The starting design was an antibody Fv directed at a YdhG-like domain-containing protein from Plantibacter.

Target: MTSAEVDAYLDSLSHQLKPVVVRLREAIMASDEGFSEHLKWKAPSFVYAGEDRVTFALHPANRIRIVLHRGVQRRADADGFRFEDPSGLVVWAAPDRGVVTFASVEAAADAEAALLELIGRWVRA

Starting design: VH: QVQLVQSGAEVKKPGASVKVSCRASGYNLSKYLTSWVRQAPGQGLEWMGWIYLKAKLTDYSQKLQGRVTMTTDTSTNTVYMELRTLQSDDTAVYYCARRMRYYTEGGKKNPDDVWGQGTTVTVSS VL: DVVMTQSPLSLPVTLGQPASISCRSSQSLLDDDGNSYLNWFQQGPGQSPRRLIYKGSNRASGVPDRFSGSGSGTDFTLKISRVEAEDVGVYYCMQDMAVPPTFGGGTKVEIK

Predicted structure:
């Protein structure tokens, strides 16, 4: 049900980096059986352990932003949460919320492996 | 001394196919997105699609979807654009290009545009 | 598709005098960072296109400073402060905000 919703969204998506958006969505879903997906904030969002943890932001249409977060509601442990991130990919707005930005097909595609490694660590933190 | 050199002019009948080559020298074609653009006589430019070999990604214009295929030969550092089921309104000059990127990513300078010299394809009965 | 409308279609110019070309897009090319994704290209007779301006007002490498771009959102202008003989050819605006990228119909610049 949620995969069909995301499929329909992607089929109609007009985006300069669309083939990479589709590739990254597939790679994230394939990376761990614990992921589910749906639409949130008008874009694909990936749920792990019952929470939205990774959400695309696909506007403007000439770049991909990937939001790492711990759901919509503030978590009870937000003040003590720490995540060590040596990747260099993320601009952190808070200890538990950050954004990865790609502005070219090459940059987004070339970063896939590093992004998947980051996401895997992120959702288990 | 970066350049793109395209194959020579072609004359085709309606219903035939054409395969235009675009050979890069001075850089590794697989590391950059290569775009194709065409120009009908006396008209403006029309985007056809792009290929990024390193990630095995392509994107084709919706107008040409189903009739265009872009492939590569890494041994000769060459991209091919094949257009099938030719019609008279496919008569145009076809260009390949490595296009300038708008953003510096990873601290590296973005490369300048490189355009092939163009390949005239004439479709006549 | 985003429609790019240029004016004039033909522009006879006098050497040493200024020239101005207009481009209008059917939707805004402005992103949330304040950049407008409008490019200007020149195509000399029998030549491949050459980028002059990107992101509305930035000159590409090697482009003389007599070329300038201005405008934002939907309305853009390319100016040549003093026309030289090598400036003949067809000028195209191009948007690279939406898919597909689209070009204007061109403005032919000729020396009269």
């Amino acid at each position: 049900m949620t995969s069909a919703e995301v499929d329909a969204y992607l089929d109609s998506l007009s985006h300069q980096l669309k083939p990479v958006v589709v590739r990254l969505r597939e790679a994230i879903m394939a990376s761990d059986e614990g992921f589910s997906e749906h639409l949130k904030w008008k874009a694909p969002s990936f749920v792990y352990a019952g929470e939205d943890r990774v959400t695309f932001a696909l506007h403007p249409a000439n770049r991909i932003r990937i939001v790492l977060h711990r759901g919509v509601q503030r978590r009870a442990d937000a003040d003590g949460f720490r995540f060590e991130d040596p990747s260099g990919l993320v601009v952190w707005a808070a200890p538990d919320r950050g954004v990865v930005t790609f502005a070219s097909v090459e940059a987004a595609a070339d970063a896939e492996a590093a992004l998947l490694e980051l996401i895997g660590r992120w959702v288990r933190a | 001394q970066v350049q793109l050199v395209q194959s020579g002019a072609e004359v085709k009948k309606p219903g035939a196919s054409v395969k235009v080559s675009c050979r890069a020298s001075g850089y590794n074609l697989s590391k950059y997105l290569t775009s194709w653009v065409r120009q009908a006589p006396g008209q403006g430019l029309e985007w056809m699609g792009w290929i990024y070999l390193k990630a095995k990604l392509t994107d084709y214009s919706q107008k040409l979807q189903g009739r265009v295929t872009m492939t590569t030969d890494t041994s000769t550092n060459t991209v091919y654009m094949e257009l099938r089921t030719l019609q008279s309104d496919d008569t145009a000059v076809y260009y390949c290009a490595r296009r300038m990127r708008y953003y510096t990513e990873g601290g590296k300078k973005n490369p300048d545009d490189v355009w092939g010299q163009g390949t005239t394809v004439t479709v006549s009965s | 598709d985003v429609v790019m409308t240029q004016s004039p279609l033909s522009l006879p110019v006098t050497l040493g005098q200024p020239a101005s070309i207009s481009c209008r897009s059917s939707q805004s090319l402005l992103d949330d960072d304040g950049n407008s994704y409008l490019n200007w290209f020149q195509q000399g007779p029998g030549q491949s296109p050459r980028r002059l301006i990107y992101k509305g007002s930035n000159r590409a490498s090697g482009v003389p400073d007599r070329f300038s771009g201005s405008g934002s959102g939907t309305d853009f202008t390319l100016k040549i402060s003093r026309v030289e003989a090598e400036d003949v050819g067809v000028y195209y605006c191009m948007q690279d905000m939406a898919v597909p990228p689209t070009f204007g119909g061109g403005t032919k610049v000729e020396i009269k």

Binding effects and structures in this account were computed, and none was measured. The prefixes H: and L: mark the antibody's heavy and light chains, each numbered sequentially, while target residues carry no prefix.

The heavy chain lay against a helical surface bearing Pro19, Arg23, Val105, Glu106 and Asp110. The light chain met the adjoining loops, with CDR-L3 at His15 and Gln16 and the aspartates of CDR-L1 facing Arg63 and Arg65. This design was the first reference for comparison.

## Mutant 1: L:D33E

L:Asp33, in CDR-L1, formed salt bridges with Arg63 and Arg65. Lengthening it to glutamate improved predicted binding, and the mutant became the reference. Both bridges remained, so the extra methylene may simply have let the carboxylate meet the arginines more comfortably.

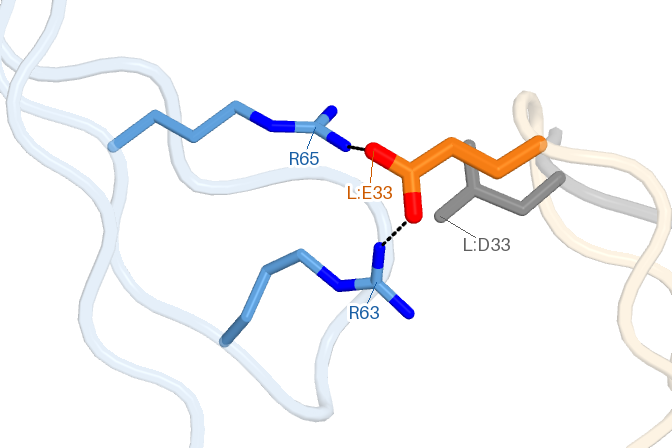
L:D33E beside Arg63 and Arg65, with the old side chain gray, the new one orange and target residues blue. Here and below, any dashes link polar atoms that lie close in one sampled model; the text counts only contacts that most of the models share.

## Mutant 2: H:L33V and L:V99S

H:Leu33 in CDR-H1 packed against Val105 and Glu106, with a backbone hydrogen bond to the latter. L:Val99 in CDR-L3 rested on His15 and Gln16. Predicted binding was improved, and both swaps passed into the new reference.

H:Val33 kept the leucine's contacts, while L:Ser99 retained the packing and added a backbone hydrogen bond to Ser14. Further backbone bonds joined L:Asp96 to Asn62 and L:Ala98 to Gln16, although CDR-L1 lost some packing. Smaller side chains perhaps let CDR-L3 settle closer, but neither swap was tested alone.

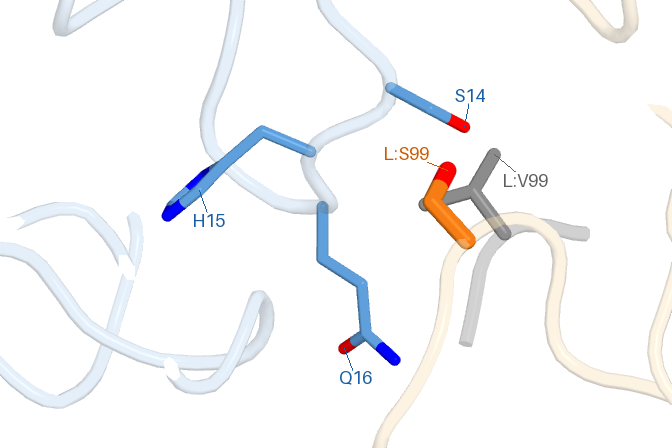
L:V99S with Ser14, His15 and Gln16.

## Mutant 3: H:Y52L and H:E105D

H:Tyr52 in CDR-H2 covered Val105, Glu106, Ala109 and Asp110, hydrogen-bonding to the aspartate. H:Glu105 in CDR-H3 bonded to Ser104 and touched Ala107. The pair reduced predicted binding and was dropped. Leucine reached only Val105 and Glu106, H:Lys54 stopped packing on Asp110, and the shorter H:Asp105 missed Ser104. Either swap could have contributed.

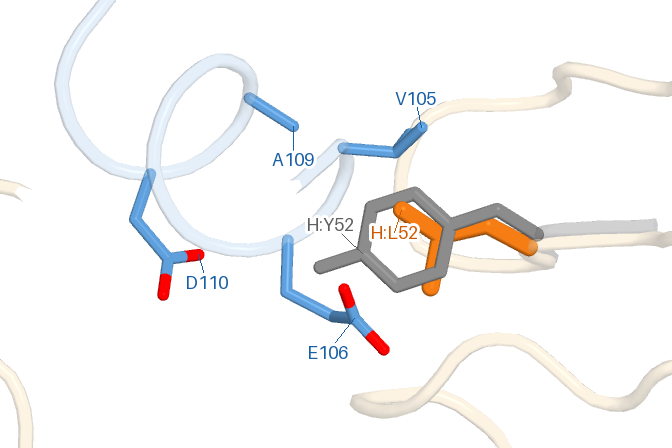
H:Y52L with Val105, Glu106, Ala109 and Asp110.

## Mutant 4: H:Y103T and L:D96Y

H:Tyr103 in CDR-H3 leaned on Ala103, while L:Asp96 in CDR-L3 hydrogen-bonded to Gln16 and, through the backbone, to Asn62. Predicted binding was greatly reduced. The mutant could not be placed reliably on the target, so crowding by the new tyrosine remained only a conjecture.

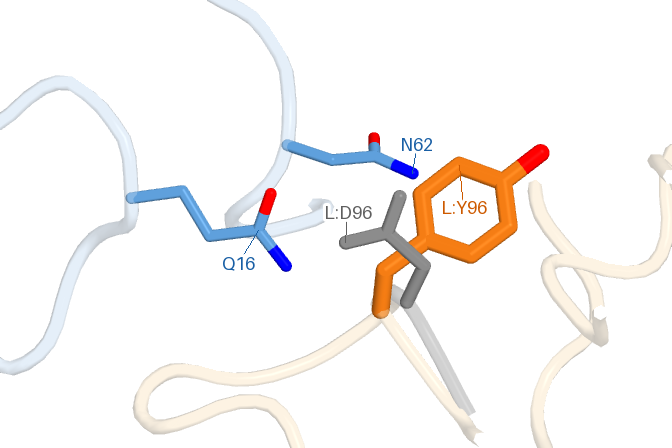
L:D96Y near Gln16 and Asn62, with the mutant laid onto the earlier pose.

## Mutant 5: H:Y103P and L:A98M

These swaps replaced the tyrosine on Ala103 and the CDR-L3 alanine whose backbone bonded to Gln16. They left predicted binding essentially unchanged and were not kept. Proline found no stable contact and H:Glu105 left Ala107, but methionine preserved the backbone bond. The tyrosine thus seemed dispensable, shifting suspicion for the previous result toward L:D96Y.

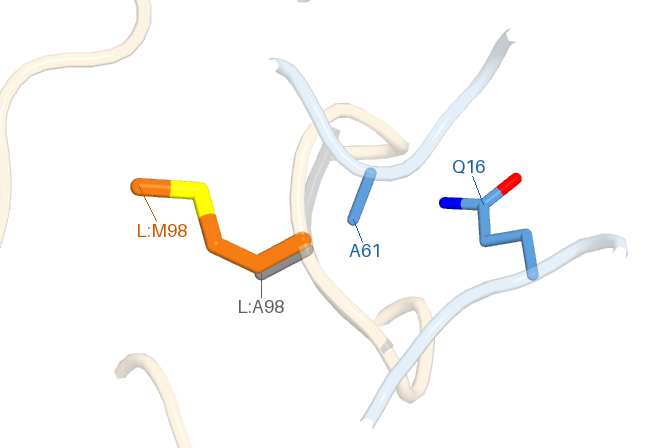
L:A98M with Gln16 and Ala61.

## Mutant 6: H:E105F

The glutamate that touched Ser104 and Ala107 became phenylalanine. Predicted binding was about the same, and the reference stood. The ring packed on Leu89 instead, and L:Asp96 lost its hydrogen bond to Gln16. New hydrophobic contact may have offset the losses, or those contacts may have been worth little.

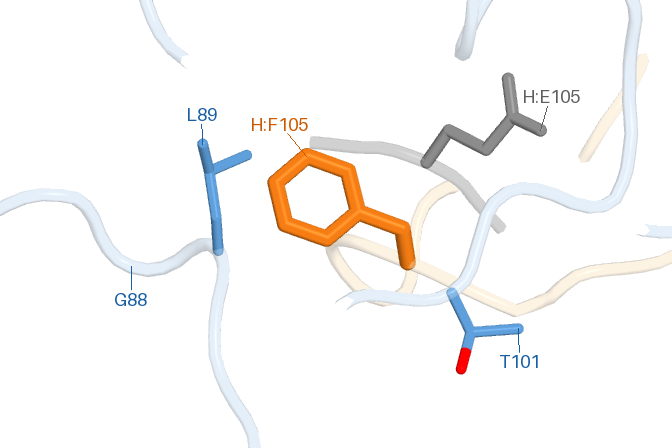
H:E105F near Gly88, Leu89 and Thr101, with the old binder laid onto the new pose.

## Mutant 7: H:R101S

H:Arg101 in CDR-H3 packed against Ser104 and Glu106 and formed a salt bridge with the latter. With serine there, predicted binding was effectively unchanged, and the swap was set aside. Serine only grazed Ser104, while L:Tyr37 regained packing on Asn62. The bridge apparently added little, as is common when ion pairs compete with water.

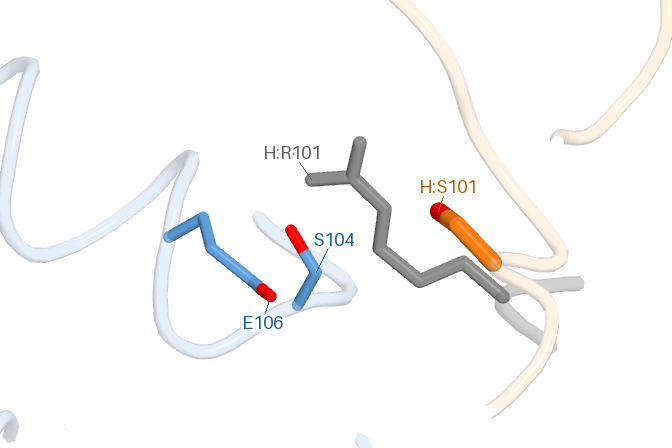
H:R101S with Ser104 and Glu106.

## Mutant 8: H:D59E

H:Asp59 in CDR-H2 sat against Pro19. Extending it by one methylene sharply reduced predicted binding. Glutamate still touched Pro19, and the only contact lost was between H:Glu105 and Ala107. The contacts did not explain so large an effect.

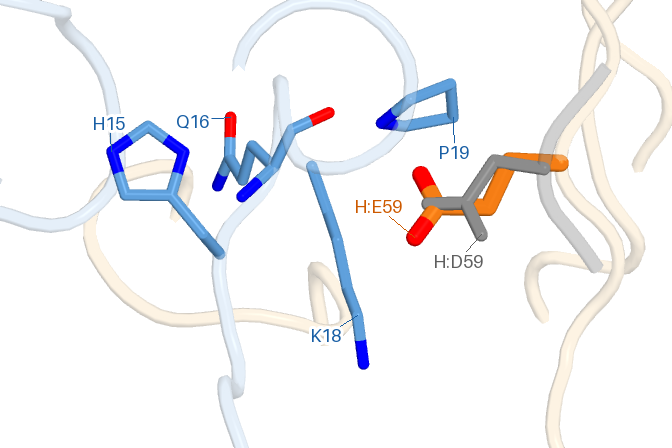
H:D59E with His15, Gln16, Lys18 and Pro19.

## Mutant 9: H:Y52D

The tyrosine spanning Val105 to Asp110 was exchanged for aspartate, with no other swap. Predicted binding was greatly reduced. Aspartate touched only Val105, and both H:Lys54 and H:Glu105 lost packing. Removing the ring probably uncovered the helix, while the new negative charge was ill suited to Glu106 and Asp110.

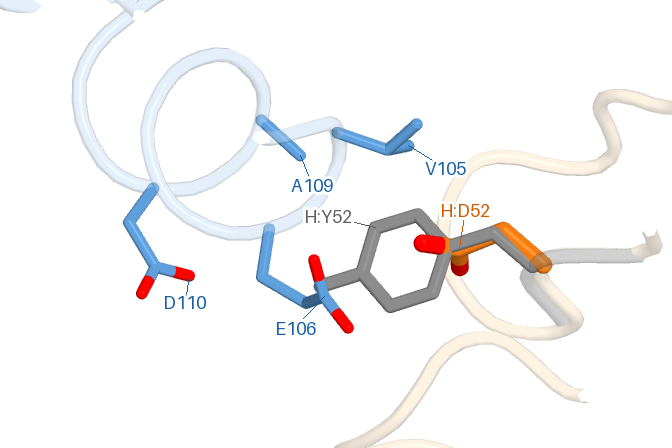
H:Y52D with Val105, Glu106, Ala109 and Asp110.

## Mutant 10: H:L57I and L:D96T

H:Leu57 in CDR-H2 packed on Pro19 and Arg23, and L:Asp96 bonded to Gln16 and Asn62. A large reduction in predicted binding followed, with no dependable pose. Both new residues branch close to the backbone, which might have strained their loops, but their effects could not be separated.

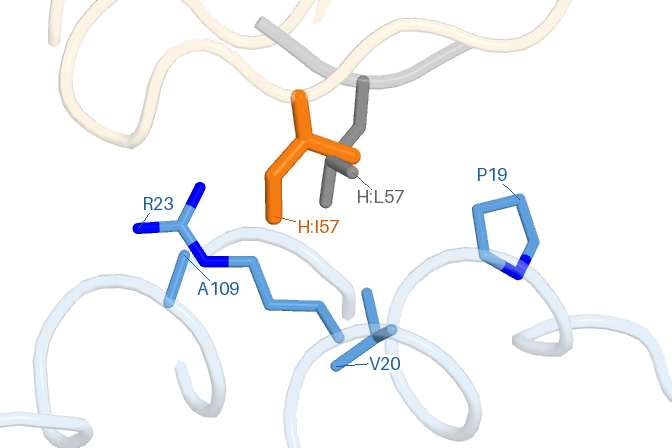
H:L57I with Pro19, Val20, Arg23 and Ala109.

## Mutant 11: H:Y52L and L:D32E

Leucine again replaced the tyrosine over Val105 to Asp110, this time alongside a swap of L:Asp32, a CDR-L1 salt-bridge partner of Arg65. Predicted binding was reduced. L:Glu32 kept the bridge, whereas leucine missed Ala109 and Asp110, and H:Lys54 lost its packing on Asp110. The recurring losses pointed to H:Y52L as the likelier cause.

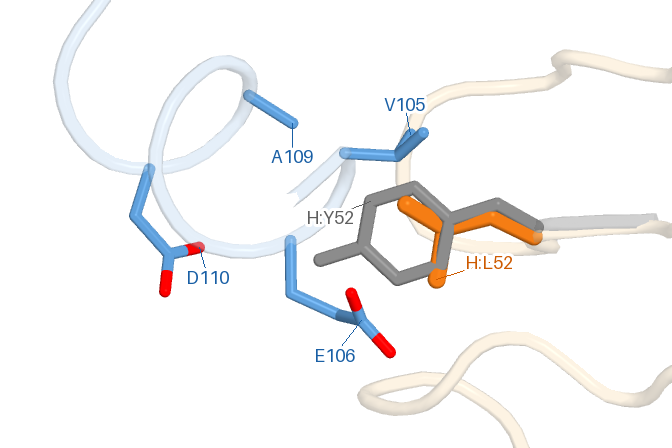
H:Y52L with target residues Val105, Glu106, Ala109 and Asp110.

## Mutant 12: L:S99L

L:Ser99 lay on His15 and Gln16 and made a backbone bond to Ser14. Leucine in its place reduced predicted binding. The packing survived, but the bond to Ser14 did not. Valine had also lacked it, suggesting that larger, nonpolar side chains held the loops apart.

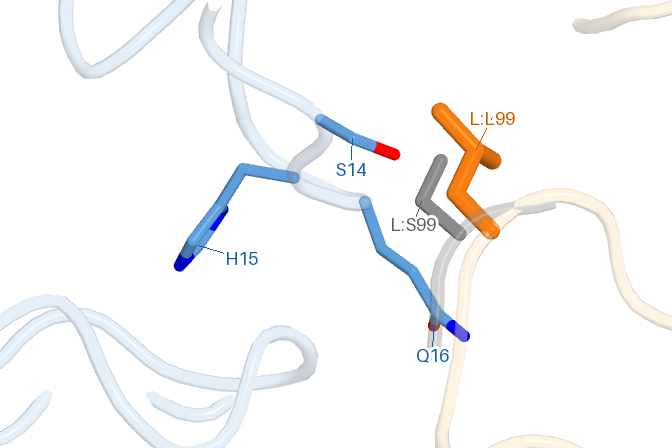
L:S99L with Ser14, His15 and Gln16.

## Mutant 13: H:Y32L and L:Y37V

H:Tyr32 in CDR-H1 merely brushed Glu106, while L:Tyr37 in CDR-L1 hydrogen-bonded to Arg63. Predicted binding came out roughly unchanged, and neither swap was retained. Leucine stayed marginal, and valine gave up Arg63, only skimming Asn62. The H:Arg101 salt bridge and the L:Asp96 bond to Asn62 also disappeared, but new CDR-H3 contacts with Ala103 and Ser104 may have compensated.

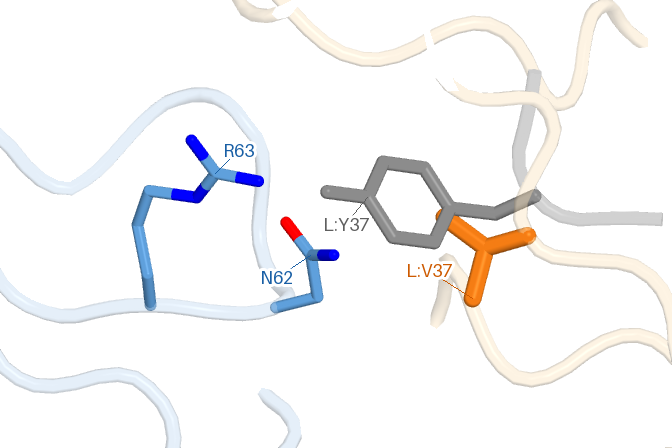
L:Y37V with Asn62 and Arg63.

## Mutant 14: H:W50F and H:Y52K

H:Trp50 in CDR-H2 packed on Pro19 and Val105 and bonded to the Gln16 backbone, next to the tyrosine covering Val105 to Asp110. Replacing both greatly reduced predicted binding. The antibody adopted a different pose, with phenylalanine on Val105, Glu106 and Ala109 and lysine bonded to the backbone of Ala109 and Asp110. The original rings had probably fixed its orientation together.

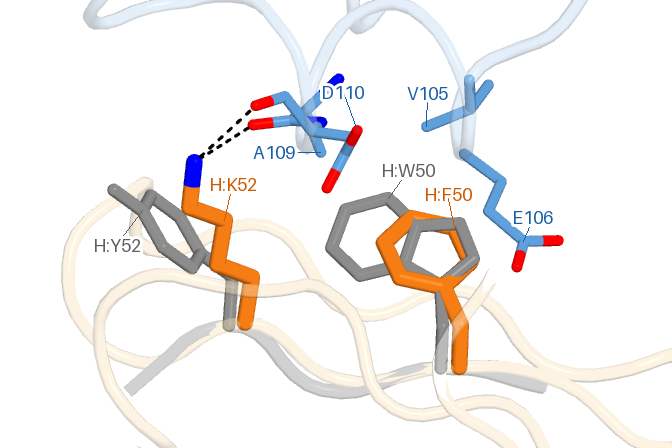
H:Y52K and H:W50F near Val105, Glu106, Ala109 and Asp110, with the old binder laid onto the new pose.

## Mutant 15: H:L57R and H:R101N

These swaps removed the leucine on Pro19 and Arg23 and the arginine paired with Glu106. Predicted binding was severely reduced, and no convincing pose emerged. Since serine had been tolerated in place of H:Arg101, the likelier cause was H:L57R, which would have set a positive charge beside Arg23.

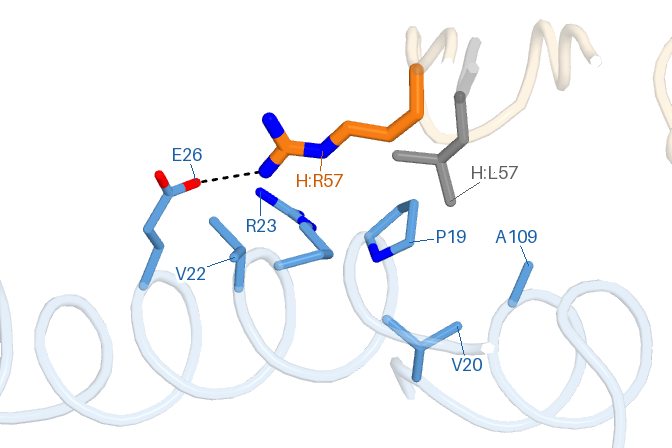
H:L57R with Pro19, Val20, Val22, Arg23, Glu26 and Ala109.

## What the target favored

Mutant 2 was the best design overall. It carried L:D33E, H:L33V and L:V99S, with a confidently modelled interface and improved predicted binding over the start.

Final design: VH: QVQLVQSGAEVKKPGASVKVSCRASGYNLSKYVTSWVRQAPGQGLEWMGWIYLKAKLTDYSQKLQGRVTMTTDTSTNTVYMELRTLQSDDTAVYYCARRMRYYTEGGKKNPDDVWGQGTTVTVSS VL: DVVMTQSPLSLPVTLGQPASISCRSSQSLLDDEGNSYLNWFQQGPGQSPRRLIYKGSNRASGVPDRFSGSGSGTDFTLKISRVEAEDVGVYYCMQDMASPPTFGGGTKVEIK

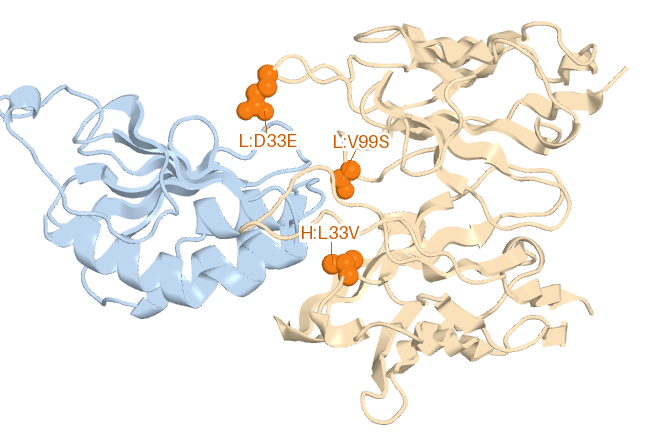
The final complex, with the target pale blue, the antibody pale orange and side chains differing from the start as orange spheres.

The predictions favored an intact CDR-H2 on the helices. The evidence was clearest for H:Tyr52, whose ring and hydroxyl reached from Val105 to Asp110, and for the short H:Asp59 at Pro19. Paired swaps also argued, less directly, for keeping H:Trp50, H:Leu57 and L:Asp96.

On the light chain, they favored acidic residues facing Arg63 and Arg65, particularly L:Glu33, and the small L:Ser99 beside Ser14. The CDR-H3 positions tested were more permissive, each accepting a very different side chain without gain. The changes to avoid were losing the H:Tyr52 ring, lengthening H:Asp59, adding bulk at L:Ser99 and, probably, placing like charges against Asp110 or Arg23.